User: The target is a DNA-directed RNA polymerase from Virus NIOZ-UU159, possibly just one domain of it.

Target sequence: MESKANKIISDNDIYKKLNESKVSKPIMTKYEFNQIISQRATMLAHGAVPFVEFDNKEIKNNMELRKIAIKELKEGKLPFIVKRPLPNNKYDLYRVRDLDLVAIQYMF

Starting minibinder: DPLSIFQLRGMRLVVKELEAEAGSPKERRMLKRIARNVLEMAEDALRNSEGFSEEDKEFVRDFIRYLKRLIRKLSQ

Folding the sequences together gives this model.
């Protein structure tokens, strides 16, 4: 359940956080990868239209949905953001499409 | 699970950036596909918005209007 603090965040605050200098490295973590792919695969299972073309006409297998989500990530087509917590109640904010995938490519 | 309002607000900014960046016919076709997908997500979020404040519902309605205008522009 979202906290009421999330409902206070304005577009200007998000825009500033997306564009400011980051404390952390712009490399997608294993944790972020798992969360994004799990969430996207769930959306696909509930009928979301894929951003990419795929050769397979069957999308009922969880492994196939995961493969579609990974292809969407690799092609830079996921319009999502990642909130990365930092010490002292600070955070970095990233566009998913801007994160380097080098650390998680073995998971493809 | 429906998208959080935080993610919806972030997605609007990302889609607006993609609109500004899209110059080639290929990029515009991809943006149209993204916009249609995001539109379905925003409409689903509004249908399941019992927990949203009126301010957040208004944001989602405005986002839907923007996405529809964008899709029309990309279809011309």
């Amino acid at each position: 359940m979202e906290s009421k603090a999330n409902k206070i965040i304005s577009d200007n605050d998000i825009y500033k956080k997306l564009n400011e200098s980051k404390v952390s490295k712009p490399i997608m973590t294993k944790y972020e990868f798992n969360q994004i792919i799990s969430q996207r695969a769930t959306m696909l299972a509930h009928g979301a239209v894929p951003f990419v073309e795929f050769d397979n006409k069957e999308i009922k297998n969880n492994m196939e949905l995961r493969k579609i989500a990974i292809k969407e990530l690799k092609e830079g087509k996921l319009p999502f953001i990642v909130k990365r917590p930092l010490p002292n109640n600070k955070y970095d904010l990233y566009r998913v499409r801007d994160l380097d995938l080098v650390a998680i490519q073995y998971m493809f | 699970d429906p998208l959080s309002i935080f993610q919806l607000r972030g997605m609007r900014l990302v889609v607006k950036e993609l609109e500004a960046e899209a110059g080639s016919p290929k990029e515009r076709r991809m943006l149209k596909r993204i916009a249609r997908n995001v539109l379905e997500m925003a409409e689903d979020a509004l249908r399941n918005s019992e927990g949203f404040s009126e301010e957040d519902k208004e944001f989602v309605r405005d986002f839907i209007r923007y996405l529809k205008r964008l899709i029309r522009k990309l279809s011309q």

How does this design sit on the target?

Reply: The structures and all changes in binding are predictions, not measurements. The binder uses its first two helices. On the first, Phe6 and Leu13 cover a patch around target Ile14, and Gln7 hydrogen-bonds to the backbone of target Ile81. Binder Arg9 and Arg12 form salt bridges with target Asp11, as Glu17 does with target Arg95 and Arg97, and Glu21 with Arg97. The second helix lies along target Phe51 and Lys77, and both helices meet target Pro79 and Phe80.

User: Would swapping the starting design for the R33Y mutant improve binding?

Reply: No, it's predicted to be a lateral change. Arg33, on the binder's second helix, rests against target Phe51. Tyrosine only grazes target Pro50, Phe51 and Glu53, so its ring seems to find no firm seat. The starting sequence remains the working design.

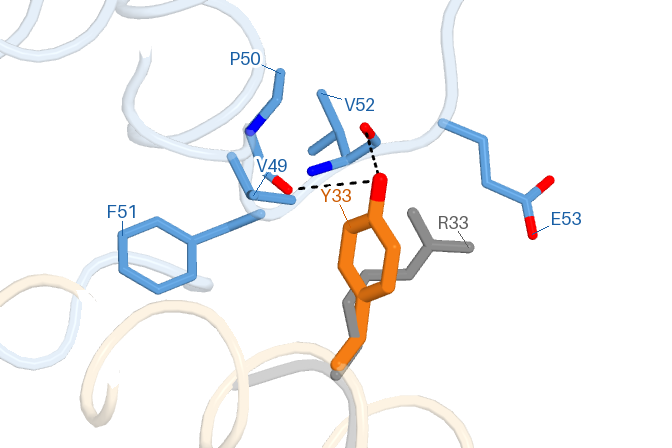
R33Y beside target Val49 through Glu53, with the old side chain gray, the new one orange and target residues blue. Here and below, any dashes link polar atoms that lie close in one sampled model; only those that persist from model to model count as bonds in the text.

User: Explain what E21A does to binding.

Reply: It leaves predicted binding about unchanged. Alanine removes a salt bridge from the first helix to target Arg97. That bridge appears dispensable, perhaps because binder Glu17 also pairs with this arginine.

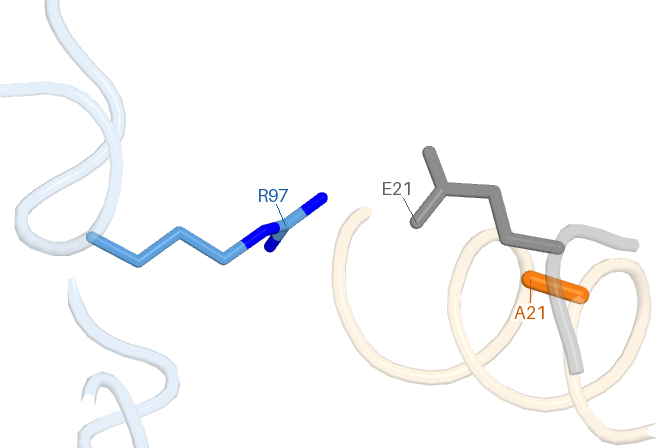
E21A with target Arg97.

User: Does R12Y push affinity up or down?

Reply: Neither direction, the prediction suggests. Tyrosine on the first helix leans against target Asp11, where arginine forms a salt bridge, and binder Arg9 loses its bridge too. These charge pairs may contribute little, or the new packing may compensate.

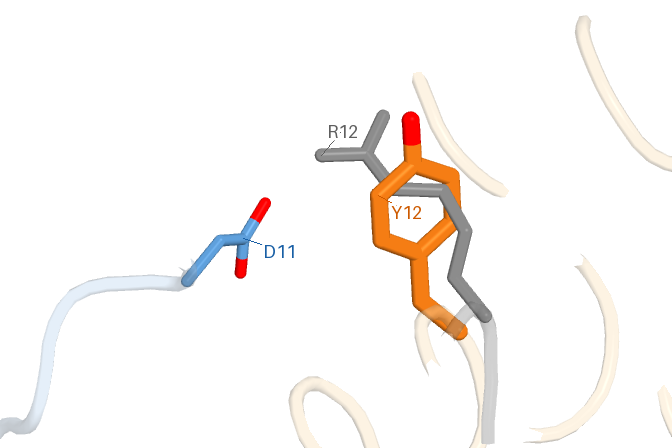
R12Y with target Asp11.

User: Would D56Y improve on the working design?

Reply: No, it's a predicted setback. Asp56, on the binder's third helix, only brushes target Lys7, and tyrosine has no lasting contact. Elsewhere, binder Gln7 loses its packing on target Phe80 and its hydrogen bond to Ile81. That may be the cost, though the contacts don't show how the effect travels.

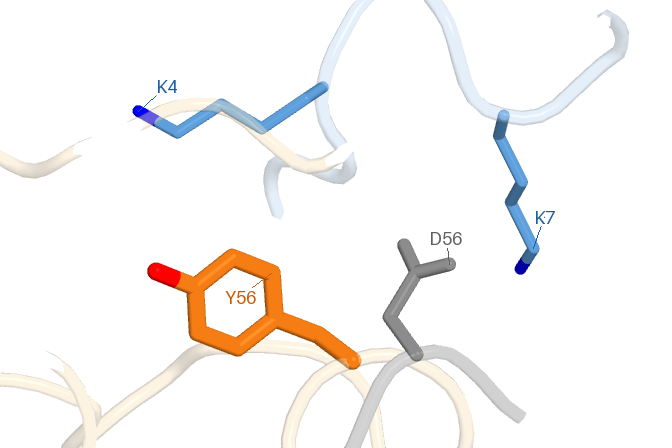
D56Y with target Lys4 and Lys7.

User: What does E17Y do to binding?

Reply: It severely impairs predicted binding. Glu17, on the binder's first helix, lies against target Arg95 and pairs with both Arg95 and Arg97. The mutant cannot be placed reliably, so its contacts are unknown. A bulky, neutral ring is probably a poor substitute for a carboxylate serving these arginines.

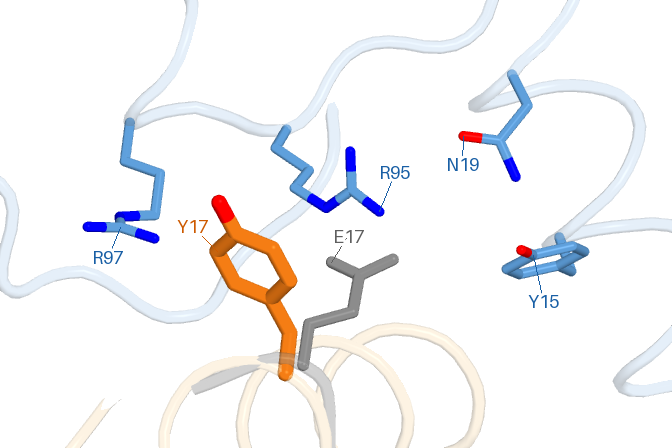
E17Y with target Tyr15, Asn19, Arg95 and Arg97.

User: Which way does V14L move affinity?

Reply: Down, by prediction. Val14, on the binder's first helix, sits on target Pro79. Leucine also reaches target Phe80, Ile81 and Arg95, but binder Glu17 stops packing against Arg95, and binder Arg33 against target Phe51. The larger side chain may gain its contacts by disturbing the surrounding fit.

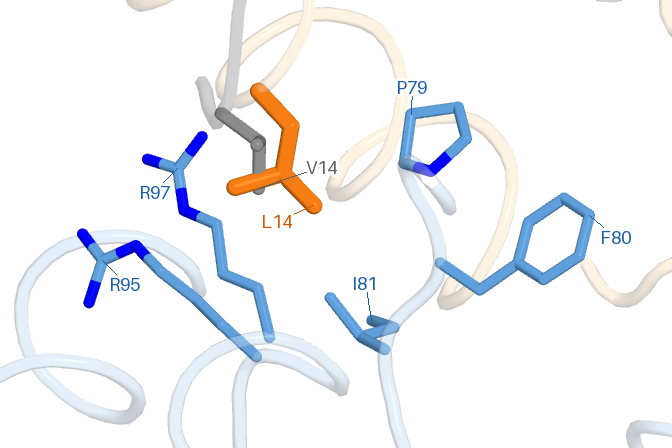
V14L with target Pro79, Phe80, Ile81, Arg95 and Arg97.

User: Would switching to V38Y give a better binder?

Reply: No, a large setback is predicted. Val38, on the binder's second helix, just reaches target Pro79, and with tyrosine no dependable bound arrangement emerges. One possibility is that the ring has no room, either against the target or within the binder's fold.

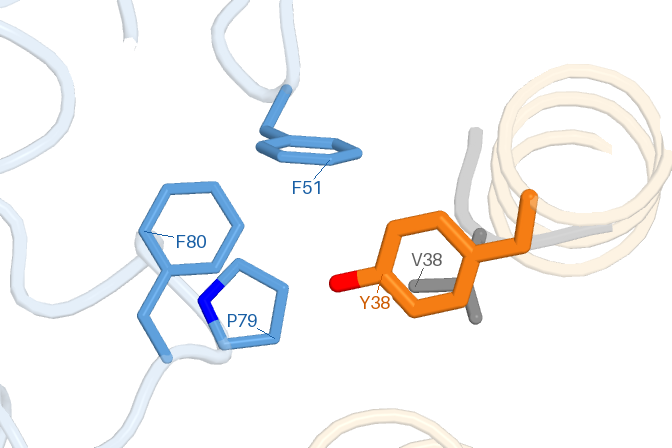
V38Y with target Phe51, Pro79 and Phe80.

User: Explain the effect of R9K.

Reply: Computed binding stays about the same. This first-helix position trades a salt bridge with target Asp11 for a hydrogen bond to Ser10 and packing against Ile14, while binder Arg33 slips off target Phe51. The gains and losses seem to balance.

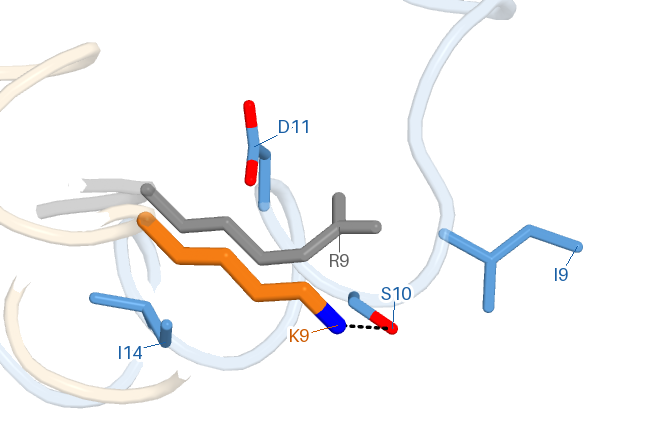
R9K with target Ile9, Ser10, Asp11 and Ile14.

User: In your view, does L18A raise or lower affinity?

Reply: It lowers the expected affinity. Leu18, on the binder's first helix, only skims target Arg97, and alanine makes no steady contact. However, binder Glu17 loses its packing on target Arg95, and binder Glu21 its bridge to Arg97. Leucine may support this whole region, since E21A suggests that losing the bridge alone is not enough.

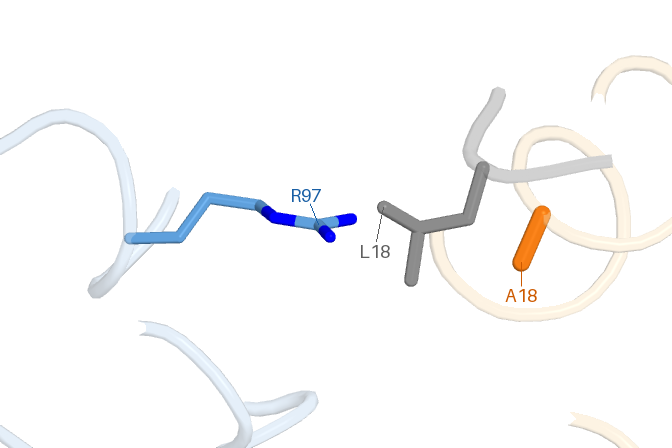
L18A with target Arg97.

User: Would R12K be an upgrade on the working design?

Reply: No, it's a sideways step in the prediction. Lysine preserves the positive charge and the salt bridge to target Asp11, and binder Arg9 adds packing against target Ser10. With tyrosine also tolerated, position 12 looks permissive.

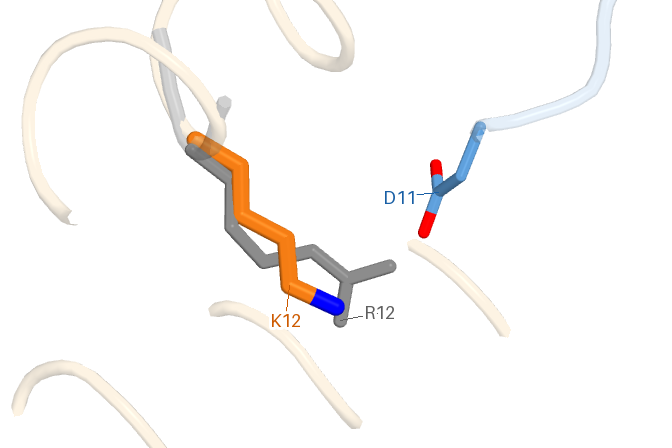
R12K with target Asp11.

User: How does I5Q affect binding?

Reply: Modelled binding is essentially unchanged. Neither isoleucine nor glutamine at this first-helix position holds a contact with the target, which probably explains why a polar replacement matters so little.

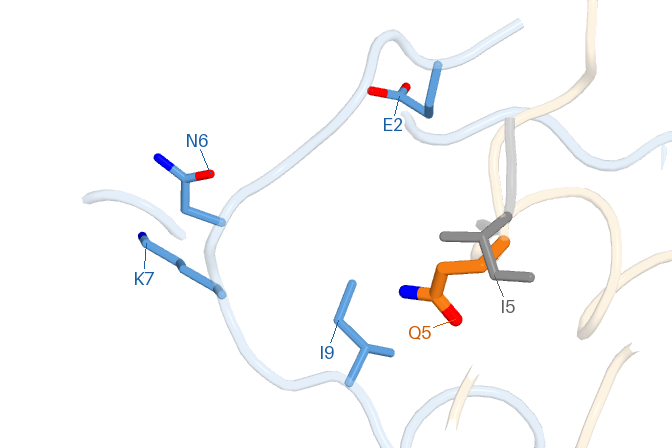
I5Q with target Glu2, Asn6, Lys7 and Ile9.

User: Does F6A send affinity up or down?

Reply: Neither, going by the prediction. Phe6, on the binder's first helix, nestles among target Ile9, Ile14, Ile81, Lys83 and Leu93, whereas alanine only grazes Ile14 and Ile81. Binder Arg9 gains packing on target Ser10, and binder Arg33 loses it on target Phe51. The contacts don't explain why removing the ring costs so little.

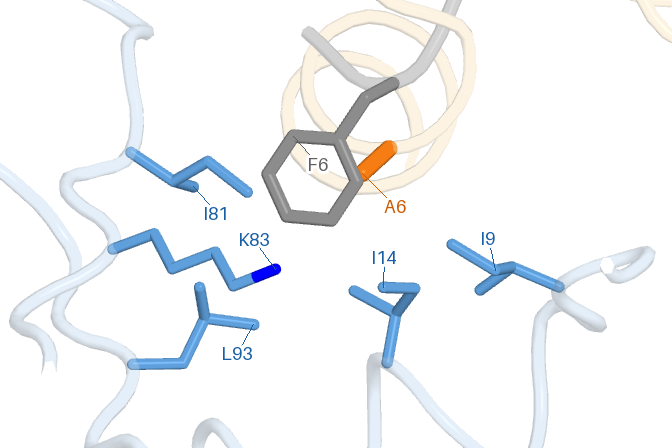
F6A with target Ile9, Ile14, Ile81, Lys83 and Leu93.

User: Would adopting E40F improve the binder?

Reply: No, the computed result is about level. Glu40, on the binder's second helix, has only a glancing contact with target Val49. Phenylalanine settles against target Gly47 and Ala48, small residues that may offer too little surface to reward a ring.

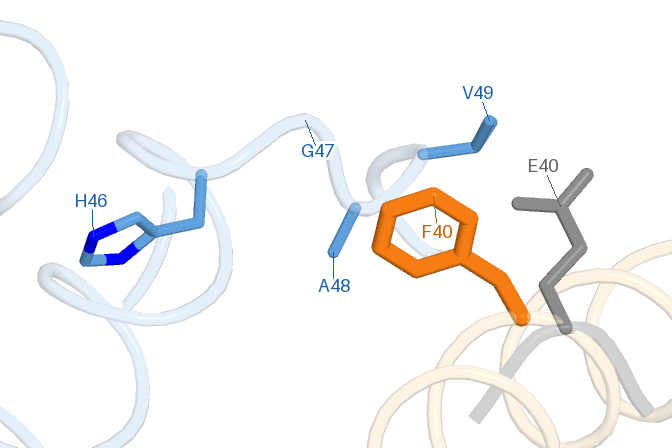
E40F with target His46, Gly47, Ala48 and Val49.

User: Explain what E40L does at the same position.

Reply: It leaves predicted binding much as it is. Leucine gives up the light touch on target Val49 and finds no stable partner. Neither hydrophobic substitution helps, suggesting a peripheral position.

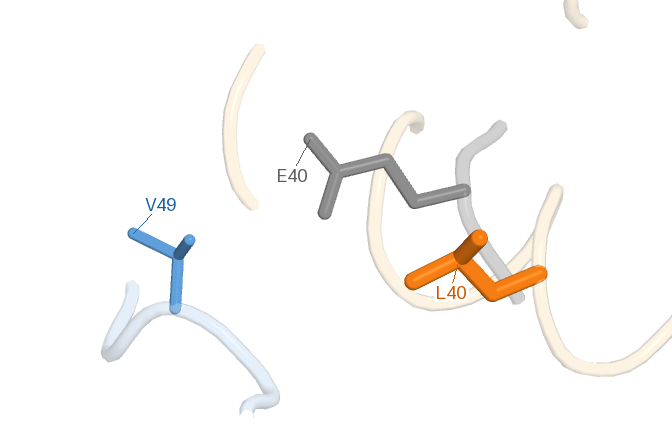
E40L with target Val49.

User: Is affinity higher or lower with Q7R?

Reply: Lower, as modelled. Gln7, on the binder's first helix, lies against target Phe80 and hydrogen-bonds to the backbone of Ile81. Arginine exchanges both for a hydrogen bond to target Gln39. The shorter, neutral amide probably fits that backbone site better, consistent with D56Y losing the same contacts.

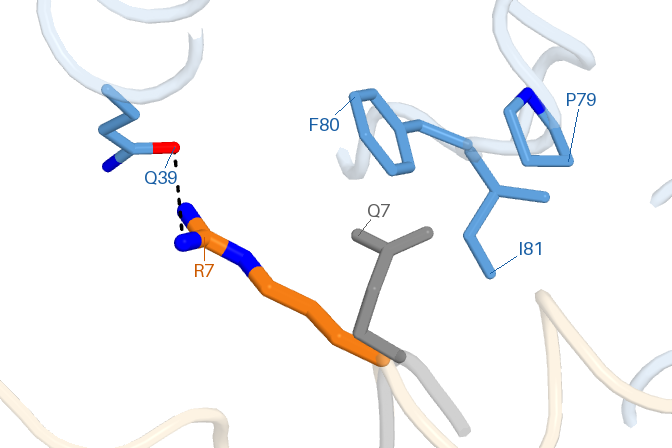
Q7R with target Gln39, Pro79, Phe80 and Ile81.

User: Would replacing the working design with M30I improve binding?

Reply: Yes, a large predicted improvement. Met30, on the binder's second helix, rests on target Lys77, and isoleucine keeps that contact while adding target Phe51. Binder Arg33 shifts from packing on Phe51 to hydrogen-bonding with the backbone of target Val52. The compact, branched side chain may fit the aromatic ring better and free the arginine for a polar role. This mutant becomes the working design.

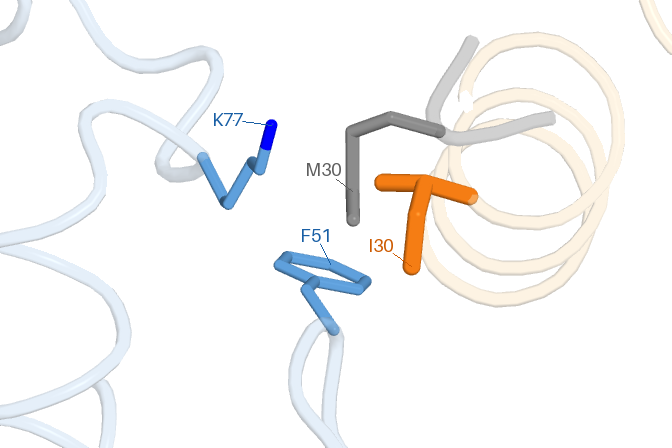
M30I with target Phe51 and Lys77.

User: What does adding F6L do to binding?

Reply: It enhances predicted binding. In the M30I design, binder Phe6 contacts target Ile9, Ile81, Lys83, Tyr91 and Leu93. Leucine retains Lys83 and Leu93, drops the others and picks up Ile14. Its shape may suit this patch better. Size alone seems not to govern the site, since alanine matches phenylalanine in the starting design. F6L is carried forward alongside M30I.

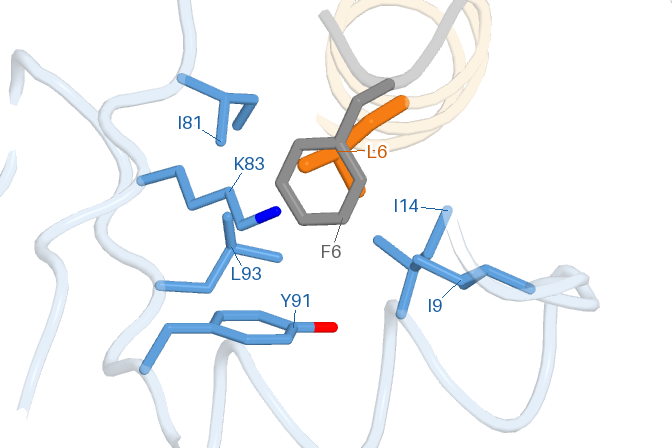
F6L with target Ile9, Ile14, Ile81, Lys83, Tyr91 and Leu93.

User: Does N37E push that design's affinity up or down?

Reply: Neither direction, it seems from the prediction. In the working design, Asn37 on the second helix hydrogen-bonds to target Arg40 and lies against Phe51. Glutamate keeps Phe51, adds target Ala48 and bonds to the backbone of Val49 instead. It looks like an even trade, and the substitution is not kept.

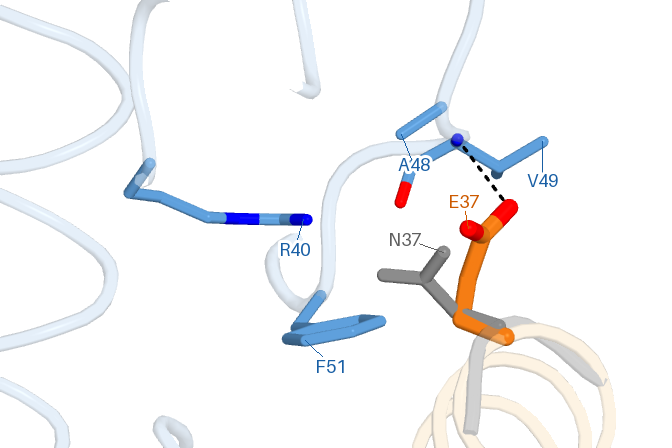
N37E with target Arg40, Ala48, Val49 and Phe51.

User: Which design is best overall?

Reply: The one carrying F6L and M30I. It is predicted to bind far better than the start, with a confidently modelled interface.

Final sequence: DPLSILQLRGMRLVVKELEAEAGSPKERRILKRIARNVLEMAEDALRNSEGFSEEDKEFVRDFIRYLKRLIRKLSQ

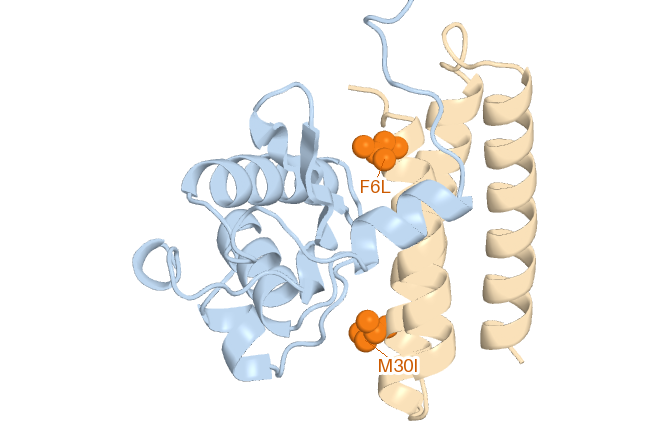
The final complex, with the target pale blue, the binder pale orange and the substituted side chains, Leu6 and Ile30, as orange spheres.

User: What does this target want from a binder?

Reply: The predictions favor medium-sized, branched hydrophobic side chains at binder positions 30 and 6: isoleucine against target Phe51 and Lys77, and leucine against target Ile14, Lys83 and Leu93. They also favor keeping the amide of Gln7 on the backbone of target Ile81, a compact Val14 on target Pro79, and an acidic Glu17 facing target Arg95 and Arg97, with binder Leu18 alongside. Binder Met11, Leu13, Ile34 and Met41 supply further hydrophobic packing, though no mutant tests them.

Binder positions 5, 9, 12, 21, 37 and 40 tolerate the substitutions tried. So does 33 in the starting design, although in the final one Arg33 bonds to the target backbone and pairs with target Glu53. The predictions disfavor tyrosine at 17, 38 or 56, leucine at 14, arginine at 7 and alanine at 18. Overall, they appear to reward a fit that preserves the key polar contacts more than a side chain that simply touches more of the target.